Side-chain recognition between a nanobody and a YgiT-type zinc finger protein

The target, a YgiT-type zinc finger protein from a Planctomycetota bacterium, possibly one domain of it: MQNVAQGPTNHICPVCAGNVDEFVPPVIVVKQEETGDTILRVGTCCPRCASEVASKPMLYADAAEANRVAEGVTGF

The starting nanobody (VHH): QVQLQESGGGLVQAGGSLRLSCAASRSSISDYAMNWYRQPPGMQRELVATINDNDYTYYADSVKGRFTISRDRARNTVYLQMNSLKPEDTGVYYCNARRLDRYSSELDNYWGQGTQVTVSS

Co-folded model of the target and the binder:
């Protein structure tokens, strides 16, 4: 299990495209892949975006890994 | 509310260059992440580049090394410099502004109308 005190690997929030805030705990997302599971520490700009990632982790996982905003998110 | 207007598109031969502009009005874009998307003919819109509110950038793999996003906060404008253009870069290019509104907790998400880029071989 990775140490959750480590900072996120992404700089661009996958929800809002804004700057990741180091004081917002990263969301731990497990990507299930054919070769095994990958654990990501997904950074976000604020608690609201962190909740969004936690609620739909698979929607945001690839975008966070690529340090980009996710496709298809229009509002909330 | 932010209004966005793209300009600078046109017809260019492969290997050429274009510079797209996205002029914003009614609100400052200083606190927004700014994105360029493109929609190739008959395909879904895809993210091309981002410059966020702290100037971190992202580029799609297909454009890395050829395209550069930048912003001029004083002019309230974002640019996309497109070099070494390929026919595959053909499409409608859209400017997009994103911000999580910390007061309302809503996702602000504004789009321009798009500008056509056509790259002939």

Residues are numbered sequentially along each chain, not by an antibody scheme. All structures and effects on binding here are a prediction model's estimates, and none is measured.

The site consists mostly of target loops: H11, I12 and V15 to N19; C45 and C46; and much of N67 to F76. Helices contribute R48, C49 and A66. The binder's CDR1 and CDR2 face the stretch from H11 to N19, its L47 and Y58 meet target R68, and its CDR3 lies across the cysteines and the target's C-terminal tail. Each variant is compared with the parent sequence, the best design up to that point.

1. With Y56W, in CDR2, the modelled interface improves. The tyrosine packs against target H11, and the tryptophan keeps that contact while also reaching I12. Its larger ring system plausibly covers more of this partly nonpolar patch. Elsewhere, binder R102 loses its hydrogen bond to the backbone of target C45. W56 enters the parent sequence.

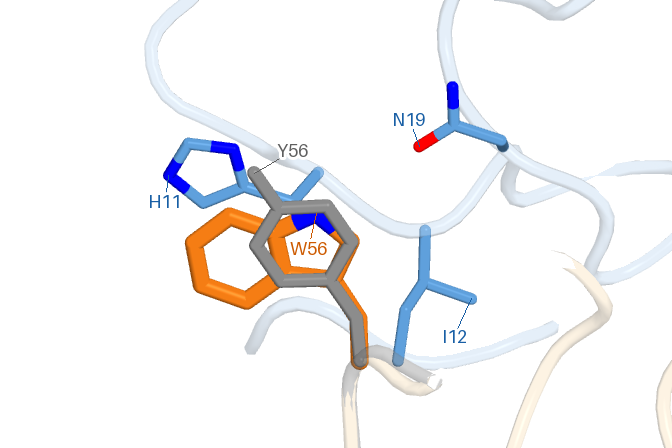
Y56W beside target H11, I12 and N19, with the old side chain in gray, the new one in orange and target residues in blue. Dashes in these pictures mark polar contacts in a single prediction; the description keeps to bonds found in a majority of the models.

2. R99G, in CDR3, scores far below the parent sequence. The arginine only grazes target C16, and glycine makes no steady contact. Binder L47 and D53 gain packing on target E71 and N19, but L47 leaves R68, R98 loses its hydrogen bond to the V73 backbone, and L100 leaves C16. These shifts suggest that the flexible glycine unsettles the loop.

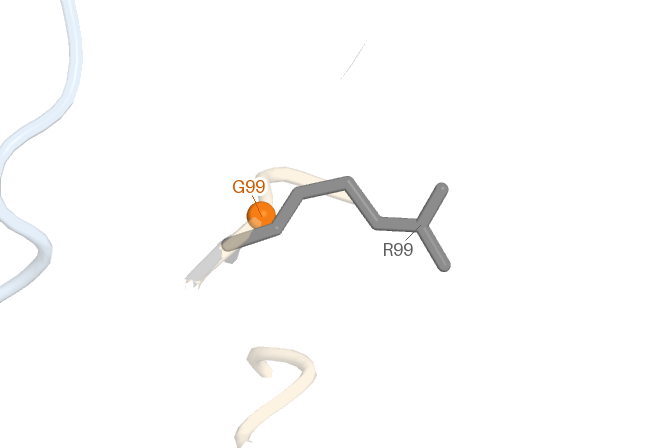
R99G, with no target residue near enough to be drawn.

3. The CDR3 change L100R is inferior by the score. Leucine sits among target C16, C45, C46, R48, C49 and F76, whereas arginine retains only the cysteines. Binder R98 and N109 pick up F76, but their hydrogen bonds to the tail backbone disappear, as does the contact of L107 with target G75. A long, charged side chain probably suits this largely nonpolar patch less well than a compact hydrocarbon.

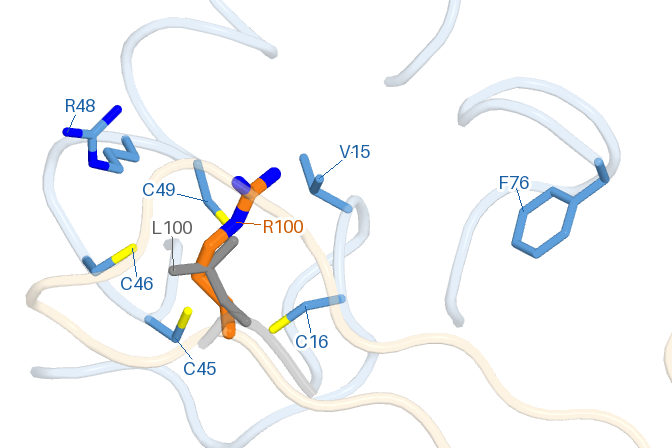
L100R among target C16, C45, C46, R48, C49 and F76.

4. A33V, in CDR1, makes the modelled interface deteriorate sharply. Alanine packs against target A17, while the valine variant cannot be placed on the target with confidence. The likely reason is that the chains approach too closely here to admit a branched side chain.

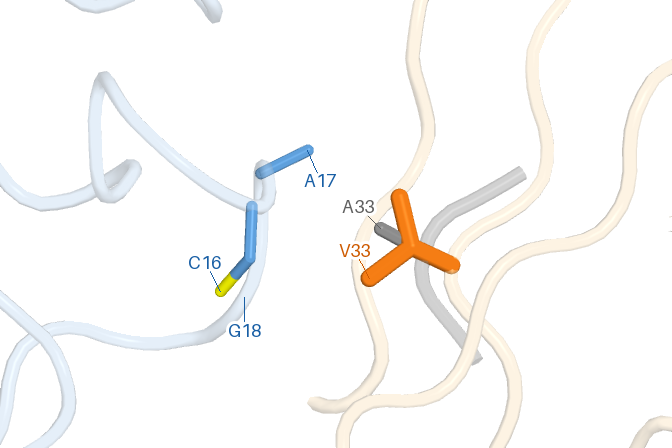
A33V next to target C16, A17 and G18.

5. L100T scores below the parent sequence. Of leucine's partners, threonine reaches only target C46 and C49. Binder S105 gains a backbone hydrogen bond with target R48 and N109 meets F76, but R98 loses its bonds to the V15 and V73 backbone and L107 leaves G75. Shorter and more polar than leucine, threonine appears to underfill the patch.

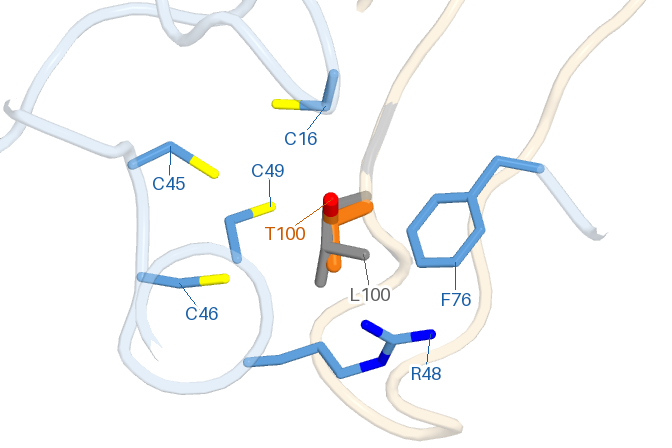
L100T with target C16, C45, C46, R48, C49 and F76.

6. Together, N35D in CDR1 and D53S in CDR2 are far inferior by the score. In the parent sequence, N35 lightly brushes target A17 and V69, and D53 forms a hydrogen bond to the N19 backbone. The variant has no reliable binding geometry. A new charge near nonpolar residues could be responsible, as could the shortening of a hydrogen-bonding side chain, and the two effects cannot be separated.

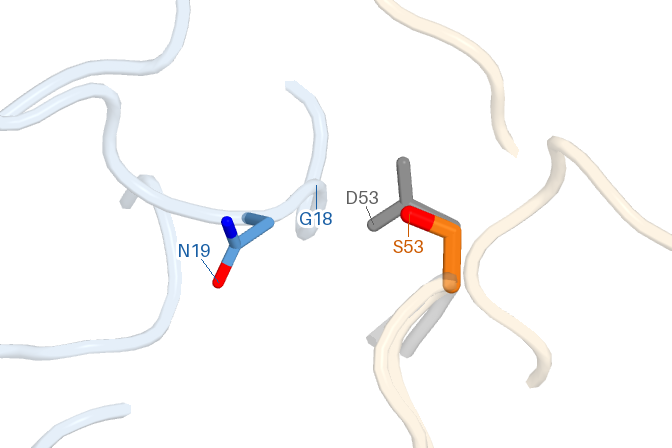
D53S near target G18 and N19, with the variant overlaid on the earlier design's pose.

7. N109S, in CDR3, scores about level with the parent sequence. Asparagine packs against target T74 and forms a hydrogen bond to its backbone, while serine holds no steady contact. The interaction therefore seems to contribute little, perhaps because water can serve these polar groups equally well. The parent sequence keeps N109.

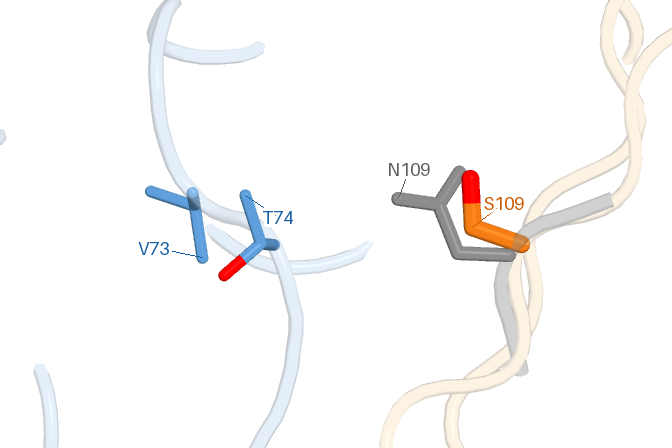
N109S beside target V73 and T74.

8. When N52Q in CDR2 is combined with R99V in CDR3, the modelled interface deteriorates greatly. N52 packs against target G18 and forms hydrogen bonds to the backbone of A17 and G18, whereas R99 has only marginal contact with C16. The model finds no dependable arrangement for the variant. Glutamine may carry its amide too far for those bonds, and valine may disturb CDR3, but neither change can be blamed individually.

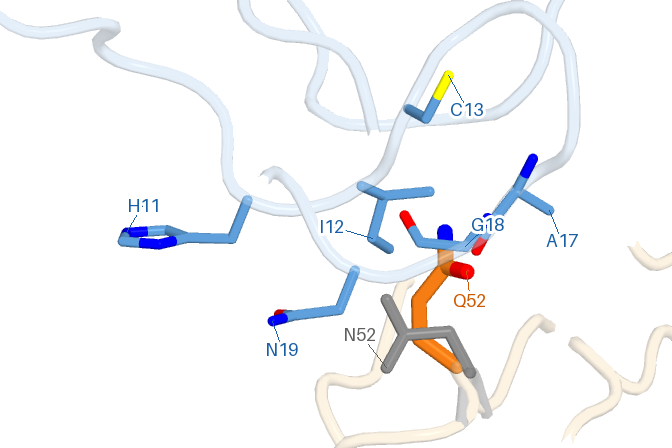
N52Q near target A17, G18 and N19, superposed on the earlier design's pose.

9. N52L scores far below the parent sequence. Leucine resembles asparagine in size but has no side-chain group able to bond with the backbone of target A17 and G18, and the variant's position on the target becomes uncertain. This suggests that filling the space is insufficient and that the polar amide matters.

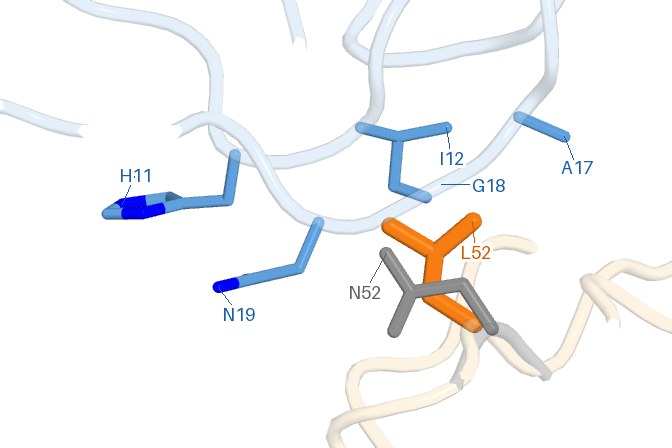
L52 of the N52L variant by target A17, G18 and N19, laid onto the earlier design's pose.

10. L100Y is greatly inferior by the score. Tyrosine retains target C16, C46 and R48 but gives up C45, C49 and F76. Binder R98 loses its bond to the V15 backbone and S105 leaves R48, although L47 gains target E71. A long, flat ring apparently cannot follow the contours that leucine fits. Taken with arginine and threonine, it points to a need for both the right shape and nonpolar character.

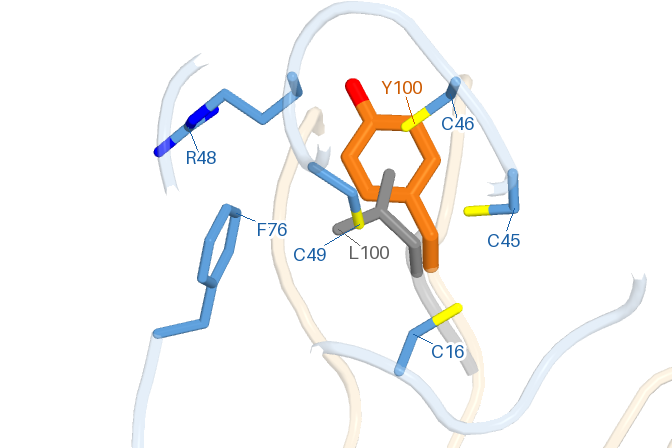
L100Y against target C16, C45, C46, R48, C49 and F76.

11. The pair T57W, in CDR2, and L107T, in CDR3, scores far below the parent sequence. T57 scarcely reaches target I12, while L107 packs against C16, V73, G75 and F76. No confident complex is predicted for the variant. Threonine would offer less nonpolar surface to the target's tail, and tryptophan might crowd CDR2, so either change could account for the result.

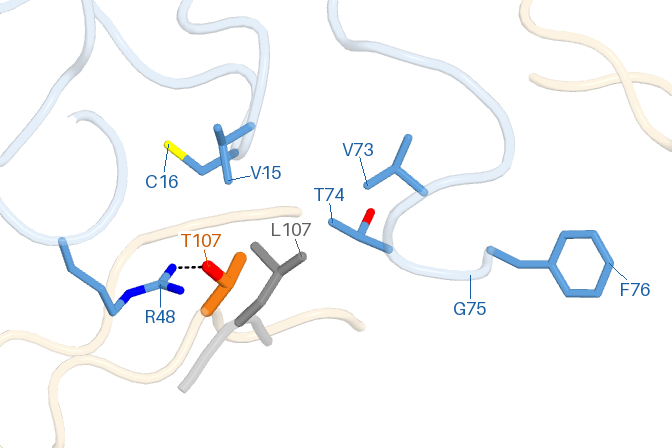
L107T with target C16, V73, G75 and F76.

12. R98K, in CDR3, is superior by the score. Arginine packs against target C16 and V69 and forms hydrogen bonds to the backbone of V15 and V73. Lysine keeps the packing without those bonds, and binder R102 regains its bond to the C45 backbone. The slimmer side chain may let the loop settle more comfortably, and the arginine's hydrogen bonds are evidently dispensable in the model. K98 joins W56 in the parent sequence.

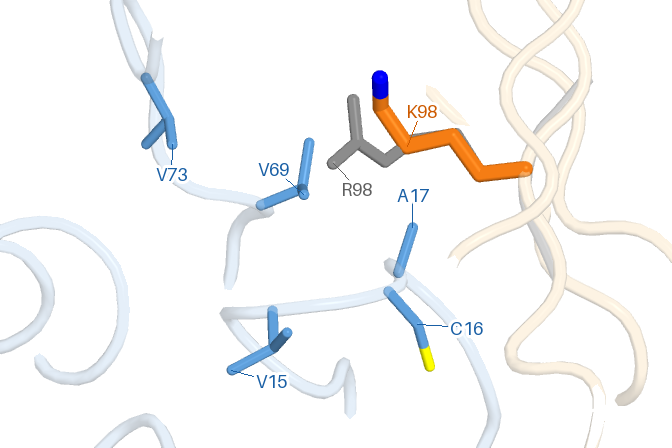
R98K among target V15, C16, A17, V69 and V73.

13. R99Q causes a large deterioration of the modelled interface. Glutamine, like arginine, only skims target C16. The losses fall on its neighbours: binder L100 leaves target C46 and C49, and R102 loses its bond to C45. As with glycine at this position, the pattern suggests that R99 helps hold CDR3 in shape.

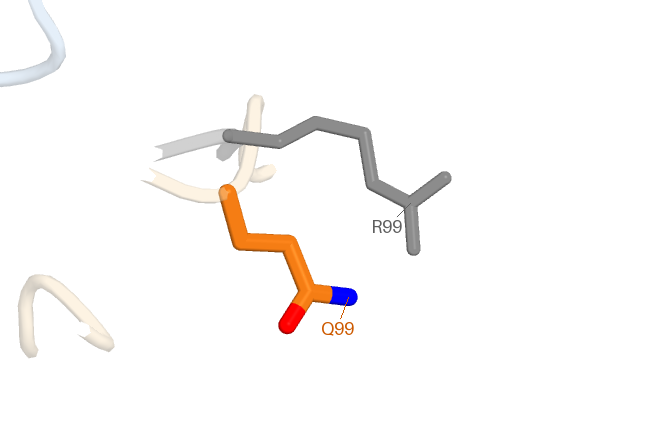
R99Q, shown without target residues because none lies close enough.

14. The CDR2 change N54R scores far below the parent sequence. The asparagine both packs against target N19 and forms a hydrogen bond with it, whereas the arginine variant has no well-defined placement. A short, neutral amide is a natural partner for another asparagine, and a long cation probably cannot reproduce that pairing.

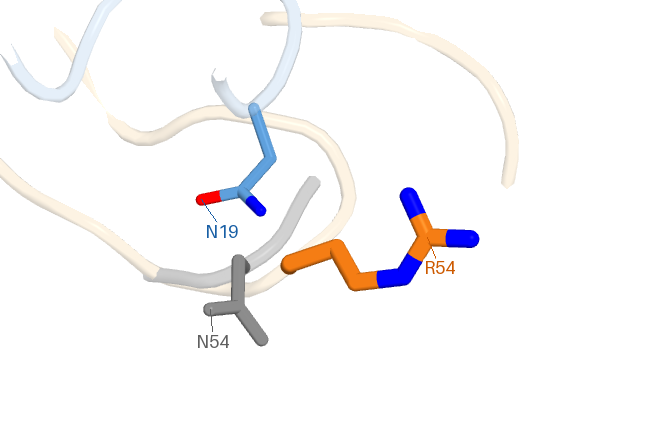
N54R opposite target N19.

15. T57S is far inferior by the score. Threonine makes only slight contact with target I12, yet removing its methyl group leaves the model without a trustworthy complex. The contacts do not explain this. Threonine's preference for an extended backbone may help support the neighbouring W56 and Y58.

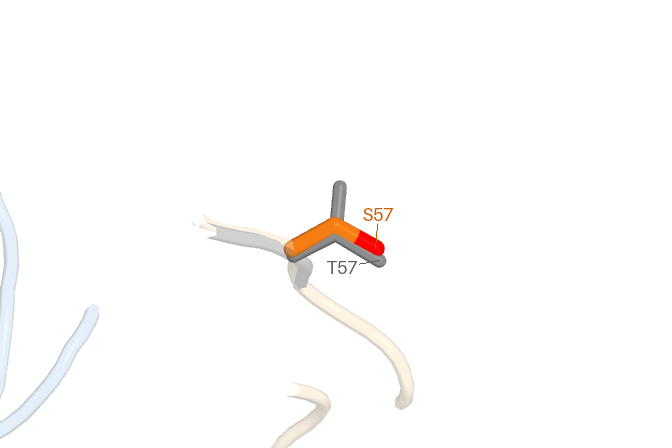
T57S, with no target residue within drawing range.

16. With N35F, the modelled interface deteriorates severely. Asparagine lies just within reach of target A17 and V69, and the phenylalanine variant cannot be positioned reliably. Although those target residues are nonpolar, there may be no room for a ring, or the binder may need the amide for its own structure.

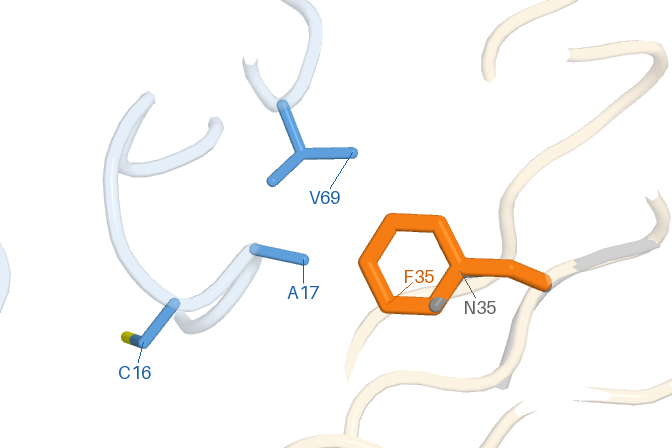
N35F near target C16, A17 and V69, overlaid on the earlier design's pose.

17. Y58P in CDR2 and S105N in CDR3 together score far below the parent sequence. Y58 packs against target R68, and S105 against R48. The variant yields no credible binding arrangement. Proline removes an aromatic partner for the arginine and constrains the backbone, making it the likelier cause on chemical grounds, though this variant does not isolate it.

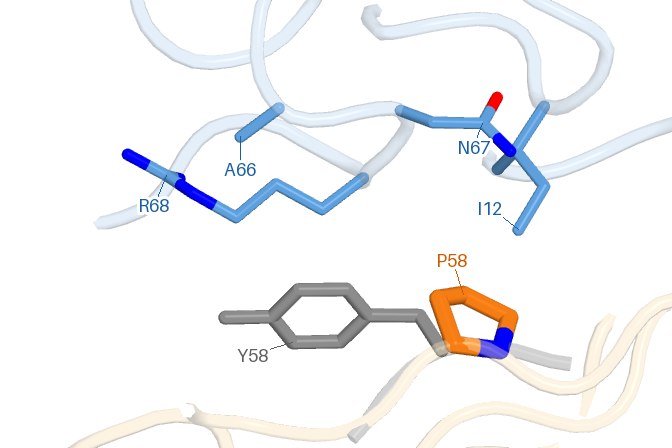
Y58P by target I12, A66, N67 and R68, placed on the earlier design's pose.

18. N52H is markedly inferior by the score, by a large margin. Asparagine's bonds to the backbone of target A17 and G18 have no clear replacement, since the variant's placement is uncertain. Histidine can form hydrogen bonds, but its ring is bulkier and presents them differently. Alongside the leucine and glutamine variants, this suggests that the site needs asparagine's particular reach and polarity.

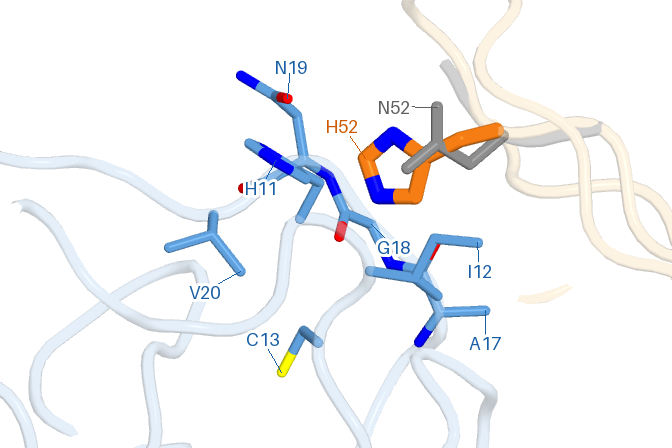
N52H beside target A17, G18 and N19, superposed on the earlier design's pose.

19. S105N and D108L, both in CDR3, together score above the parent sequence. N105 packs against target R48 as serine does, and neither aspartate nor leucine at 108 has a steady target contact. The contacts thus leave the gain unexplained, and neither change can take the credit alone. The tolerance of N105 here does strengthen the suspicion against Y58P in variant 17. Both changes are retained.

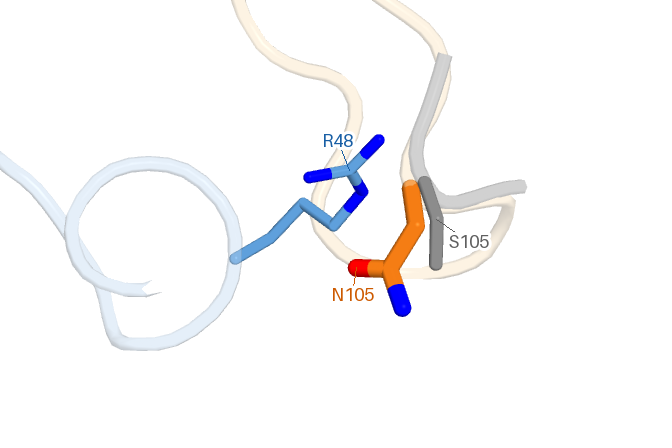
S105N next to target R48.

The best design carries Y56W, R98K, S105N and D108L. It scores far above the starting nanobody, and its interface is predicted with confidence.

Its sequence: QVQLQESGGGLVQAGGSLRLSCAASRSSISDYAMNWYRQPPGMQRELVATINDNDWTYYADSVKGRFTISRDRARNTVYLQMNSLKPEDTGVYYCNAKRLDRYSNELLNYWGQGTQVTVSS

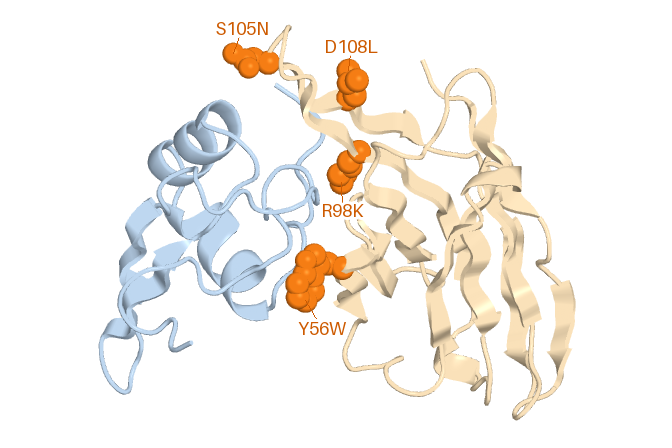
The final complex, with the target in pale blue, the binder in pale orange and the side chains that differ from the start as orange spheres.

The predictions favor a binder that pairs shaped nonpolar packing with short polar side chains. In CDR3, leucine at 100 best fits the patch formed by target C16, C45, C46, R48, C49 and F76, where arginine, threonine and tyrosine all fare worse. L107 covers the adjoining tail, and lysine is preferred to arginine at 98, against target C16 and V69. N105 with L108 is favored as a pair, while the contact made by N109 appears expendable.

Along the target's A17 to N19 loop, the predictions favor a small alanine at binder position 33 and asparagines at 52 and 54, with D53 bonding to the backbone alongside them. Tryptophan at 56 covers target H11 and I12, and Y58 and L47 lie against R68. The changes to avoid are added bulk at 33 or 35, replacement of N52 or N54, and probably proline at 58. R99 and T57 are also best preserved: they hardly touch the target, yet every variant that replaces either is predicted to be far poorer.